# Reading a nanobody interface, one swap at a time

The target is a predicted redox protein from the marine cyanobacterium Prochlorococcus, and the sequence shown may be a single domain of it. The binder is a nanobody of 125 residues. Every structure and every binding effect described here was calculated, not measured in a lab.

Target sequence: MIKSIDLRGTPCPINFVRCRLELEKLNDEQILQIDLDRGEPEEMVLSGLKDEGHNIQIILEEKDWIRLRIISNARD

Starting nanobody: QVQLQESGGGTVQPGGSLKLSCSAAPEIVRIATFMGWFRQAPGQEREFVAGIFVRGGSTYYADSVKGRFTISRDNAMNAVYLQMNSVKAEDTAVYYCAALQVVLDDDEPTDYYYWGQGTQVTVSS

Predicted complex (target, then binder):
């Protein structure tokens, strides 16, 4: 099951904070999908989530925005 | 009412170090998701510098300060610190302590910023 949030137009660091809070609410059966502006939002969220050990799948790349799925590592 | 109070600003030479402190009221700490520092130079928009999650303590930095600045928090004192090392002229700005309250809602998330009064940091040779 996929939960989707649209973070386009949301400035840093709010975009990352919202993403992180939504991840904390997920159960083991849910995947978070987020839409982000390219550039600093993309870089900050990707870097932050990877540093925390989350797996990230790029679903769609557009000129001005990107769609990601974050797969929380429920094991370990 | 002052809910966030900065201190530690001043003049520092390029390559030098300075430590900023922010004291937060207990009610701010209870509601904040994220606390940190923003800065604003004359004629520019306020920009994010560094932040720390109140729960878990994860830290995040703007690219322009990574490796030079370190954010930390003292939970017992309700304080947030910004250690500024290897400062550059471009770091000259008013630095604002901020707390960010994010309330998640399926319809419309609500974000509240709480700001301190700002402290001036001047990097001059």
């Amino acid at each position: 099951m996929i939960k989707s949030i649209d973070l386009r137009g949301t400035p840093c660091p709010i975009n990352f904070v919202r993403c992180r809070l939504e991840l904390e609410k997920l159960n083991d059966e849910q995947i978070l999908q987020i839409d982000l502006d390219r550039g600093e939002p993309e870089e900050m969220v990707l870097s932050g989530l990877k540093d925390e050990g989350h797996n990230i799948q790029i679903i769609l790349e557009e000129k001005d925005w990107i769609r990601l799925r974050i797969i929380s590592n429920a094991r370990d | 009412q002052v809910q966030l109070q900065e201190s530690g600003g001043g003049t520092v030479q390029p390559g030098g170090s300075l430590k900023l402190s922010c004291s937060a009221a207990p009610e701010i700490v209870r509601i904040a998701t994220f606390m940190g520092w923003f800065r604003q130079a004359p004629g520019q928009e306020r920009e994010f510098v560094a932040g720390i999650f109140v729960r878990g303590g994860s830290t995040y930095y703007a690219d322009s300060v990574k490796g030079r600045f370190t954010i930390s928090r003292d939970n017992a004192m309700n304080a947030v610190y910004l250690q500024m090392n290897s400062v550059k002229a471009e770091d000259t700005a008013v630095y604002y302590c901020a707390a960010l309250q994010v309330v998640l809602d399926d319809d419309e998330p609500t974000d509240y910023y709480y700001w301190g009064q700002g402290t001036q940091v001047t990097v001059s040779s």

Residues are numbered straight along each chain as shown, not by an antibody numbering scheme.

In the starting model, the nanobody leans mostly on a helical part of the target. The target offers a greasy strip there (P13, I14, F16, V17, L21) edged with charges: R18, R20 and K25 are positive, while E22, E24 and E52 are negative. The binder's CDR1 brings T33 and F34 to V17. Its CDR2 lays F53 over F16, V17 and R20, pairs R55 with E24, and places S58 and Y60 by E52. Its long CDR3 covers the rest, with L100, V102 and L104 on the greasy strip, and P109 and D111 near R18. Framework residues F38 and F48 rest on P13.

Each variant below is compared with the parent, meaning the best design so far. A variant that improves on the parent replaces it.

## 1. S58D, Y60Q and D106Y

Two of these swaps are in the binder's CDR2 and one is in CDR3. In the parent, S58 hydrogen-bonds to the target's E52. Y60 does the same and also packs against F16 and G48. D106 has no lasting contact.

Once S58D, Y60Q and D106Y are introduced, the predicted interaction between this binder and the target weakens. The parent stays. The model gives no trustworthy placement for the new side chains, so contacts can't settle the cause. One likely factor is that D58 brings a negative charge towards E52, which is also negative.

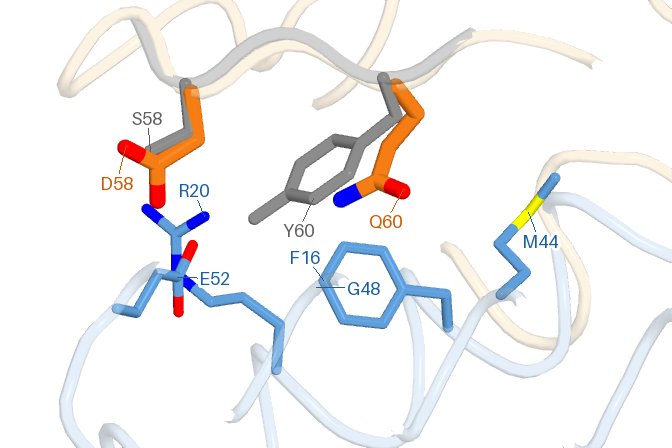
Close-up of S58D and Y60Q laid onto the earlier design's pose, with the old side chains in gray, the new ones in orange and the target's F16, R20, M44, G48 and E52 in blue. Only one of the repeated predictions is pictured each time, with dashes for its possible hydrogen bonds; a bond that most other predictions lack is treated as absent in the text.

## 2. D106E and T110S

Both residues are in CDR3, and neither has a lasting contact with the target in the parent. D106E keeps the negative charge on a longer side chain. T110S trims a small polar residue.

Now, when it comes to D106E with T110S, predicted binding to the target stays about where it was, and the parent is kept. E106 still finds no steady partner, while S110 just grazes the target's R18. Both swaps are chemically mild, which fits the small effect.

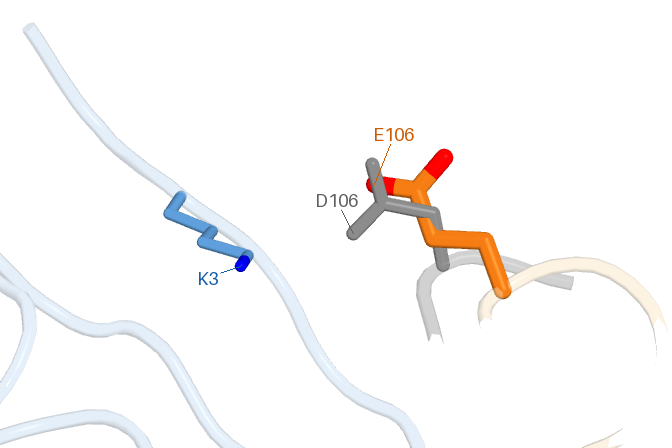
Close-up of D106E, with the target's K3 drawn.

## 3. T110S

Here the CDR3 swap T110S is made alone. T110 has no steady contact in the parent, and serine differs from it only by a lost methyl group.

Relative to the parent, T110S makes the predicted interaction with the target neither clearly stronger nor clearly weaker. The parent stays. S110 has no steady target contact either, so the model shows nothing at this position that would shift binding.

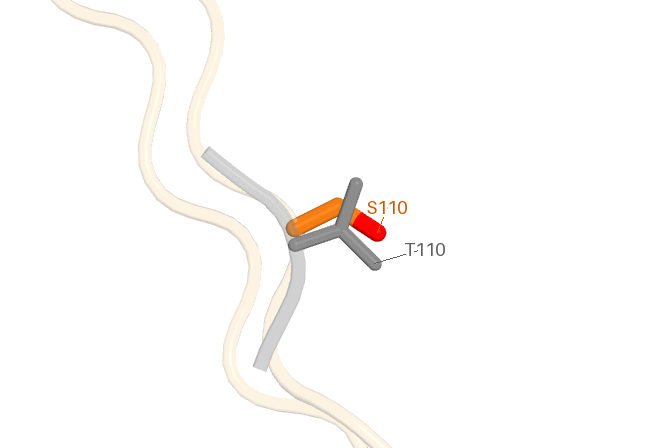
Close-up of T110S, with no target residue close enough to be drawn.

## 4. F34L, M35L and Y112S

F34 and M35 are neighbors in CDR1, and Y112 is near the end of CDR3. Only F34 touches the target in the parent, packing on P13 and V17. The swaps trade an aromatic ring for a smaller greasy side chain, one greasy residue for another, and a large tyrosine for a small serine.

The consequence of F34L, M35L and Y112S for complex formation with the target is a predicted gain. All three are carried forward in a new parent. L34 keeps the same two neighbors, and positions 35 and 112 still touch nothing steadily. The contacts therefore don't explain the gain, and the three swaps can't be credited separately.

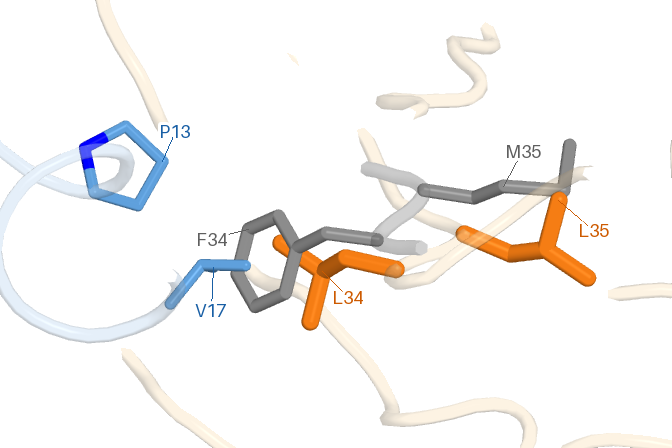
Close-up of F34L and M35L, with the target's P13 and V17 drawn.

## 5. F53R, P109D and D111I

In the parent, F53 of CDR2 packs on the target's F16, V17 and R20. In CDR3, P109 packs on R18 and D111 forms a salt bridge with it. The variant places a positive charge at 53, a negative one at 109 and a greasy side chain at 111.

The binder bearing F53R, P109D and D111I is predicted to engage the target far less tightly than the parent does, so the parent stays. None of the new side chains can be placed with confidence. A plausible reason is the loss of greasy aromatic cover at 53, together with a lost charge pair at 111, but the shares can't be separated.

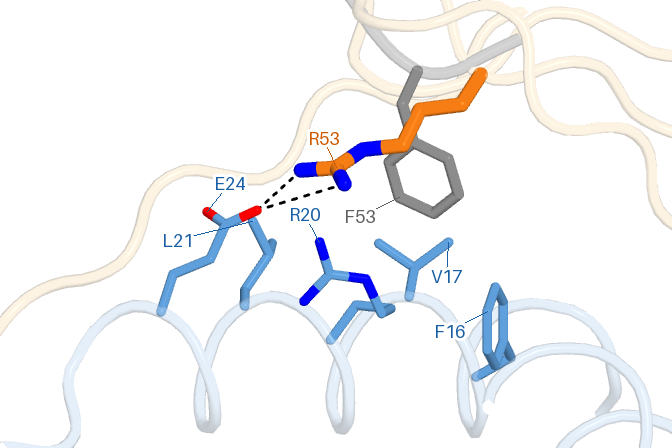
Close-up of F53R, with the target's F16, V17, R20, L21 and E24 drawn.

## 6. L34F, F53Y and L104Y

L34F restores the original CDR1 phenylalanine at a position that packs on P13 and V17. F53 in CDR2 covers F16, V17 and R20, and L104 in CDR3 packs on L21 and E22. F53Y and L104Y both introduce a ring bearing a hydroxyl.

Computed affinity after L34F, F53Y and L104Y stands about level with that of the parent, which is kept. F34 meets the same two target residues as L34. Y53 gives up F16 but gains packing and a hydrogen bond with E24, and Y104 adds a hydrogen bond to E22. The new polar contacts may simply offset what is lost.

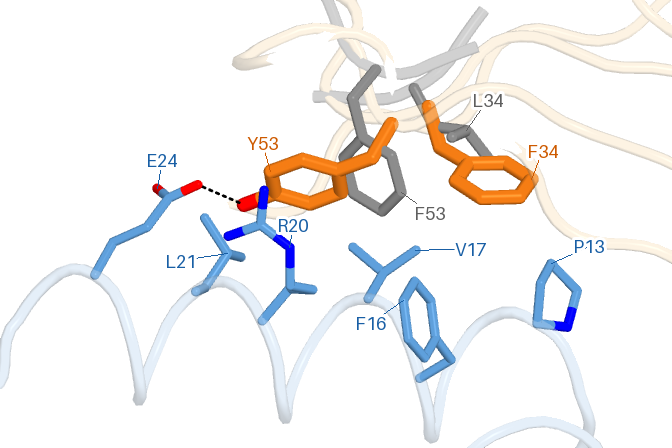
Close-up of L34F and F53Y, with the target's P13, F16, V17, R20, L21 and E24 drawn.

## 7. L100F

L100 sits early in CDR3 and packs on the target's I14 and V17, in the greasy strip. L100F keeps the greasy character but adds bulk and an aromatic ring.

Once L100F is introduced, the interaction between this binder and the target is expected to weaken. The parent stays. The model can't place F100 reliably, so there are no new contacts to read. The larger ring may not fit the space that leucine fills.

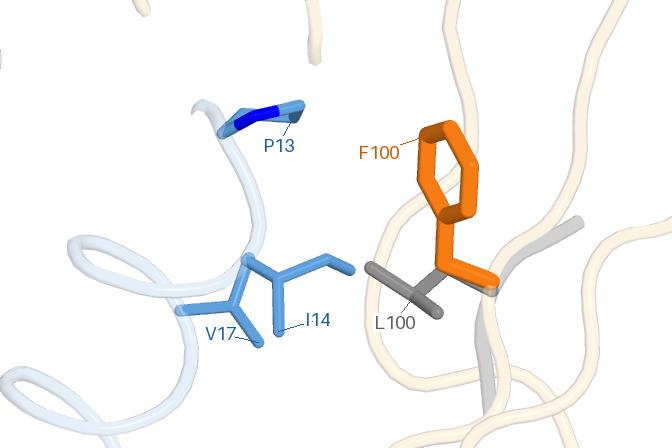
Close-up of L100F, with the target's P13, I14 and V17 drawn.

## 8. V102I, L104I and D106T

All three positions are in CDR3. In the parent, V102 packs on V17 and L21, L104 packs on L21 and E22, and D106 now forms a salt bridge with the target's K25. The variant reshapes two greasy residues and removes a charge.

Now, when it comes to V102I, L104I and D106T, predicted binding to the target gets worse, and the parent is kept. I102 actually reaches more of the target, adding I14 and R18, and I104 adds K25. T106, however, has no charge to pair with K25, and P109 loses its packing on R18. The lost charge pair is one candidate cause among three combined swaps.

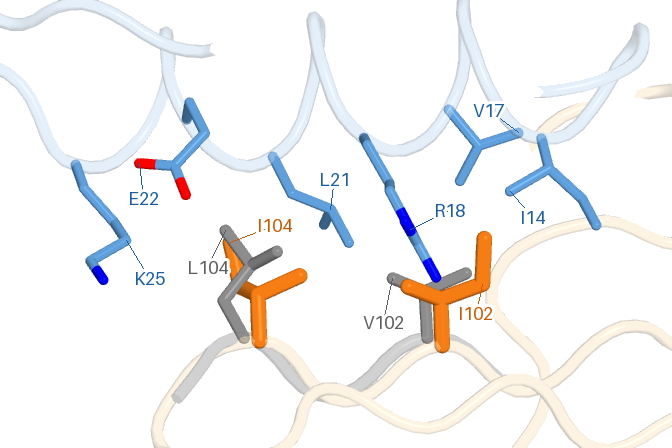
Close-up of V102I and L104I, with the target's I14, V17, R18, L21, E22 and K25 drawn.

## 9. T110S

The CDR3 swap T110S returns, this time on the parent that carries L34, L35 and S112. As before, T110 has no steady contact with the target.

Relative to the parent, T110S makes the modelled interaction with the target stronger. It is carried forward. S110 only skims R18, and a similar light touch came with no gain in variant 2. The contacts don't explain the improvement, though the altered surroundings may matter.

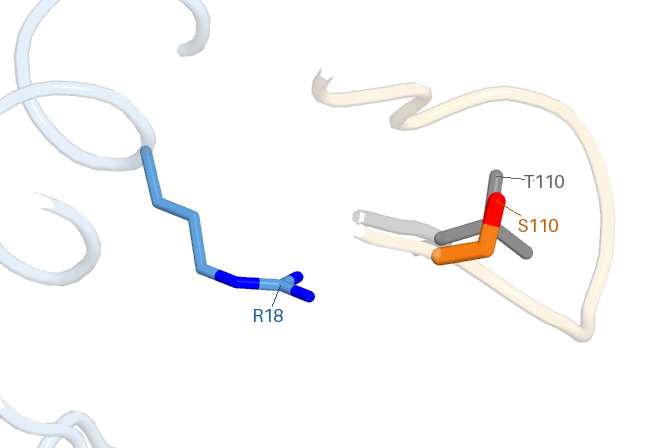
Close-up of T110S, with the target's R18 drawn.

## 10. Y113F

Y113 lies at the end of CDR3 and packs on the target's I14. Y113F removes only the hydroxyl group and keeps the ring.

The consequence of Y113F for complex formation with the target is a predicted loss, so the parent stays. F113 still packs on I14, just as tyrosine did. The missing hydroxyl is the only chemical difference, but the contacts don't show what it was doing.

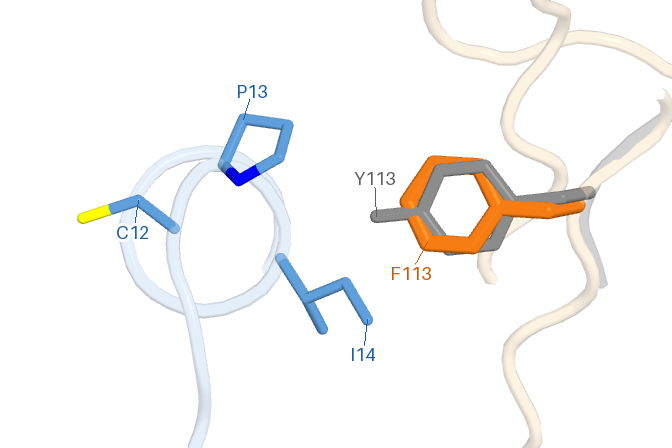
Close-up of Y113F, with the target's C12, P13 and I14 drawn.

## 11. Q101R

Q101 sits in CDR3 between two residues that pack on the target, yet it has no steady contact itself. Q101R replaces a neutral polar side chain with a longer, positively charged one.

The binder bearing Q101R is predicted to engage the target more tightly than the parent does, and the swap is carried forward. R101 has no steady target contact either. The contacts leave this gain unexplained.

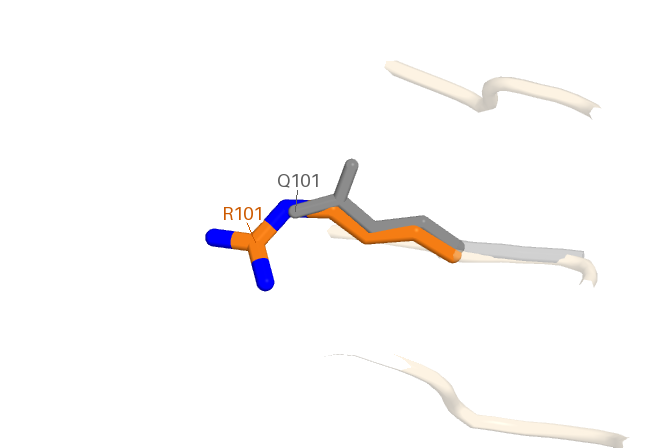
Close-up of Q101R, with no target residue close enough to be drawn.

## 12. Y60Q, S110G and Y113S

In the parent, Y60 of CDR2 packs on P13, F16, M44 and G48, and its side chain hydrogen-bonds to the backbone of M44. In CDR3, S110 grazes R18 and Y113 packs on I14. All three swaps make the side chain smaller, and two of them remove an aromatic ring.

Computed affinity after Y60Q, S110G and Y113S stands far below that of the parent, which is kept. Q60 holds on to F16, M44 and the hydrogen bond, but loses P13 and G48. G110 and S113 have no steady contact, and D111 also lets go of I14. L104 gains K25. The loss of two aromatic rings from a greasy surface is a likely contributor.

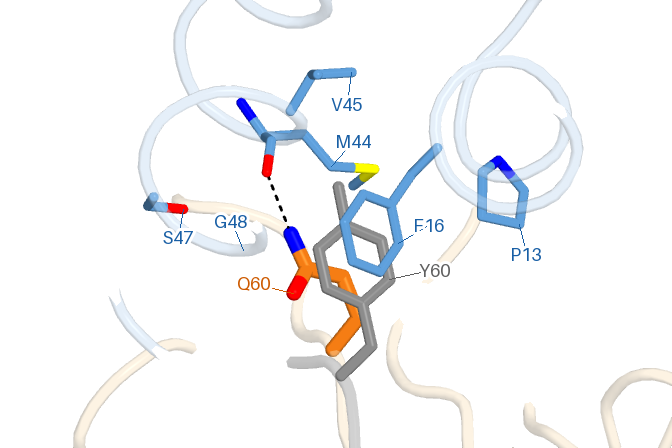
Close-up of Y60Q, with the target's P13, F16, M44, V45, S47 and G48 drawn.

## 13. R55M and L100S

R55 in CDR2 lightly touches the target's E24 in the parent, and L100 in CDR3 packs on I14 and V17. R55M removes a positive charge, and L100S replaces a greasy side chain with a small polar one.

Once R55M and L100S are introduced, the interaction between this binder and the target weakens greatly, according to the prediction. The parent stays. Neither new side chain has a dependable position. Serine is poorly suited to covering I14 and V17, which probably hurts, but R55M may contribute too.

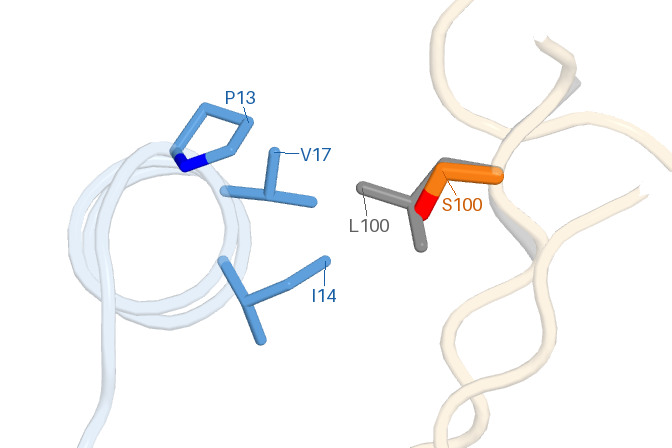
Close-up of L100S, with the target's P13, I14 and V17 drawn.

## 14. R55G and Y60I

Both swaps are in CDR2. R55 lightly touches E24, while Y60 packs on P13, F16, M44 and G48 and bonds to the backbone of M44. The variant removes one side chain entirely and turns an aromatic residue into a greasy, non-aromatic one.

Now, when it comes to R55G with Y60I, predicted binding to the target gets worse, and the parent is kept. G55 has no steady contact. I60 keeps F16 and M44 but loses P13, G48 and the hydrogen bond. Isoleucine can't replace tyrosine's polar group, a probable part of the loss.

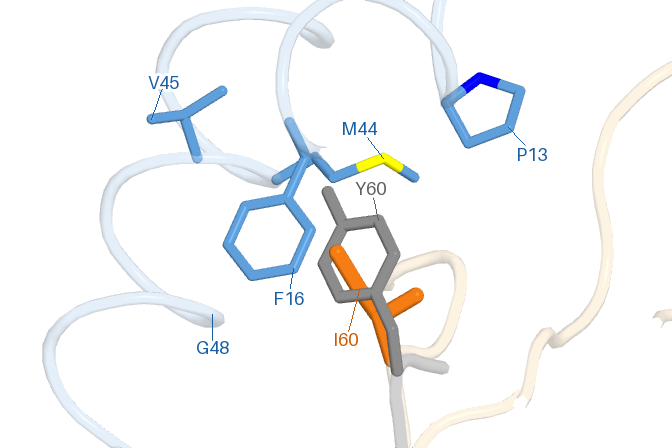
Close-up of Y60I, with the target's P13, F16, M44, V45 and G48 drawn.

## 15. L100I and P109L

Both positions are in CDR3. L100 packs on I14 and V17, while P109 just grazes R18. L100I changes the shape of a greasy side chain, and P109L offers a more flexible one.

Relative to the parent, L100I with P109L makes the predicted interaction with the target weaker, so the parent stays. I100 only skims P13 and I14, while L109 packs on R18. Elsewhere, D107 gains a salt bridge with K3 but sits near the like-charged E22, T33 loses V17 and L21, and D111 loses its salt bridge with R18. The poorer greasy cover at 100 may weigh against the gains.

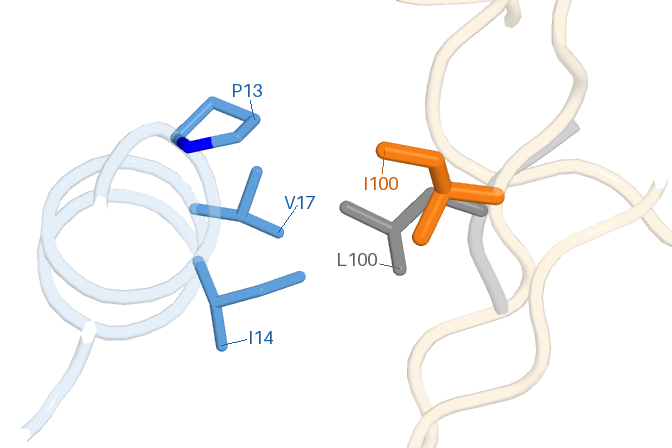
Close-up of L100I, with the target's P13, I14 and V17 drawn.

## 16. S58G and P109L

S58 in CDR2 hydrogen-bonds to the target's R20 and E52 in the parent. P109 in CDR3 only brushes R18. S58G removes a polar side chain, and P109L is tried again, now with L100 intact.

The consequence of S58G and P109L for complex formation with the target is a predicted gain, and both are carried forward. G58 barely reaches E52, but L109 packs on I14 and R18. L34 and F48 gain F16, and the backbone of R55 bonds to R20. Against that, T33 loses V17, and Y60 loses P13 and its bond to M44. Added greasy contact at 109 is a reasonable explanation, though S58G isn't tested alone.

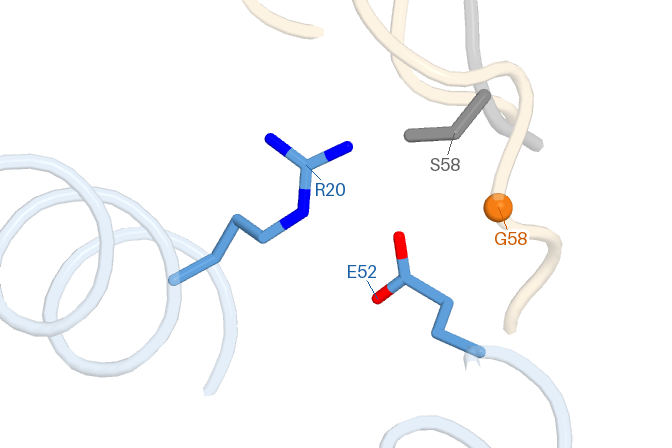
Close-up of S58G, with the target's R20 and E52 drawn.

## 17. T33M

T33 in CDR1 lightly touches the target's V17 and L21. T33M makes this side chain longer and greasier.

The binder bearing T33M is predicted to engage the target far less tightly than the parent does. The parent stays. The model offers no reliable position for M33. Methionine's extra length may crowd this spot, despite the greasy neighbors.

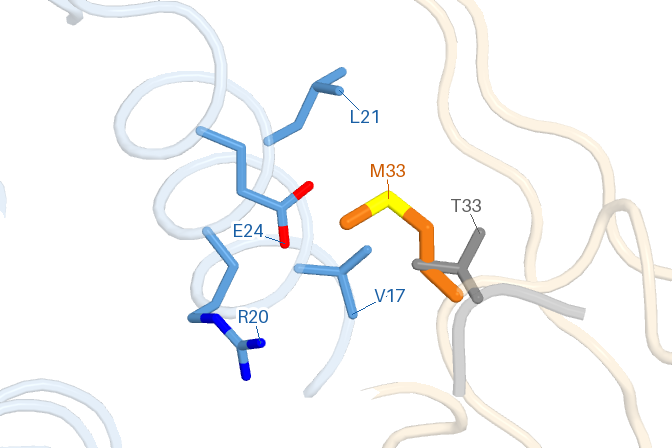
Close-up of T33M, with the target's V17, R20, L21 and E24 drawn.

## 18. L104H and Y113I

In CDR3, L104 packs on the target's R18, L21, E22 and K25, while Y113 brushes P13 and I14. L104H introduces a polar ring, and Y113I removes an aromatic one.

Computed affinity after L104H and Y113I stands below that of the parent, which is kept. H104 hydrogen-bonds to R18 and E22, and its backbone bonds to K25, but I113 has no steady contact. L34 and F48 also lose F16, and the R55 backbone loses R20, while T33 and Y60 regain some earlier contacts. Extra hydrogen bonds evidently don't guarantee a better prediction.

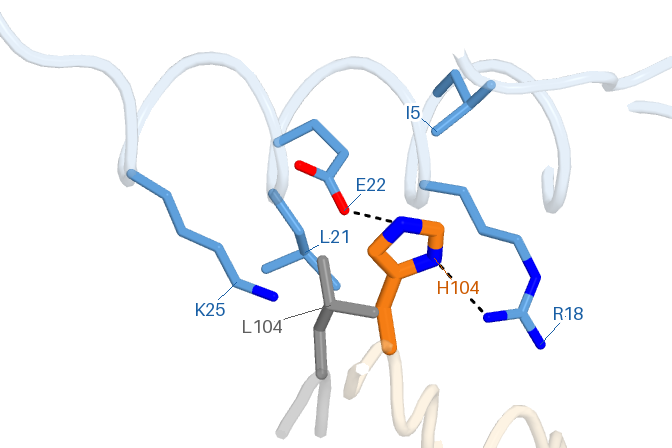
Close-up of L104H, with the target's I5, R18, L21, E22 and K25 drawn.

## 19. R55E, G57A and D107F

R55 in CDR2 forms a salt bridge with E24, and its backbone bonds to R20. Nearby, G57 skims R20. In CDR3, D107 forms a salt bridge with K3 while sitting near the like-charged E22. The variant reverses one charge, adds a methyl group and replaces another charge with a ring.

Once R55E, G57A and D107F are introduced, the predicted interaction between this binder and the target weakens, and the parent stays. E55 keeps the backbone bond but loses the salt bridge, A57 still only skims R20, and F107 has no steady contact. Losing two opposite-charge pairs is a likely reason.

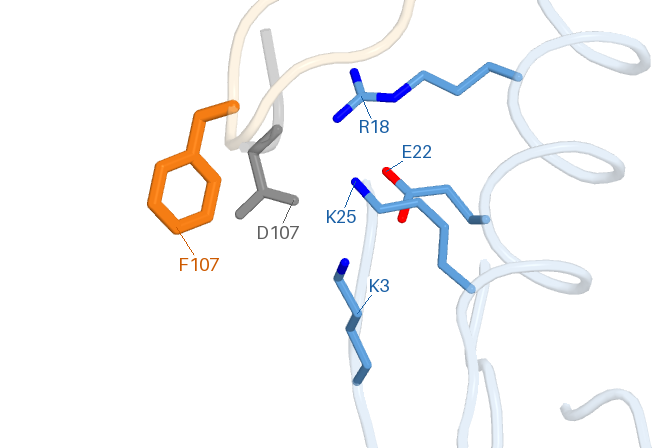
Close-up of D107F, with the target's K3, R18, E22 and K25 drawn.

## The final design

The best design overall is the variant from trial 16. It carries F34L, M35L, S58G, Q101R, P109L, T110S and Y112S, and is predicted to bind far better than the start.

Final nanobody: QVQLQESGGGTVQPGGSLKLSCSAAPEIVRIATLLGWFRQAPGQEREFVAGIFVRGGGTYYADSVKGRFTISRDNAMNAVYLQMNSVKAEDTAVYYCAALRVVLDDDELSDSYYWGQGTQVTVSS

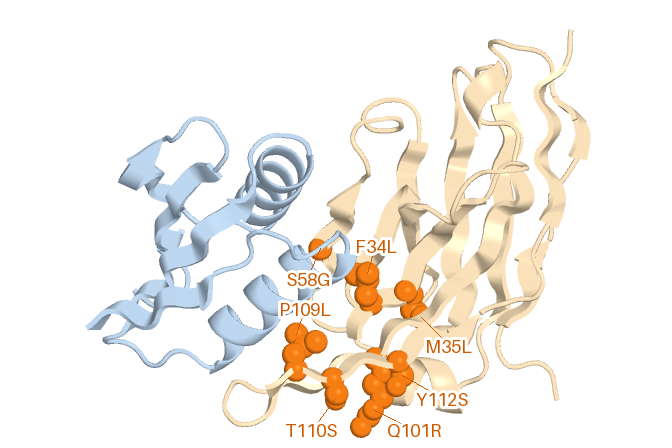
The whole final complex, with the target in pale blue, the binder in pale orange, and the side chains that differ from the start as orange spheres.

## What this target wants from a binder

The predictions favor a greasy core ringed by well-matched charges. At the center, L100 covers P13 and I14, and V102 covers V17 and L21. Position 100 is the most particular: phenylalanine alone lowers the prediction, and serine and isoleucine appear only in weaker combinations. Leucine also serves well at 104, where tyrosine appears in a combination that holds level.

In CDR2, the predictions favor an aromatic residue at 53, over F16, V17 and R20. Tyrosine appears there without a net loss, while arginine appears in a much weaker variant. Tyrosine suits 60, where it combines ring packing with a hydrogen bond; glutamine and isoleucine occur only in weaker variants. CDR1 favors a small residue at 33, and either leucine or phenylalanine seems workable at 34.

Charges should oppose the target's. Arginine at 55 suits E24, and aspartate at 107 can pair with K3, though E22 is close by. Every replacement at these two positions came in a weaker variant, but always with other swaps. Adding negative charge near E52 looks unwise.

At the end of CDR3, leucine at 109 looks useful alongside L100, and tyrosine is favored over phenylalanine at 113, for reasons the contacts don't reveal. Q101R and T110S are reminders that a residue with little or no direct contact can still shift a prediction, and that the same swap can matter more in one parent than in another.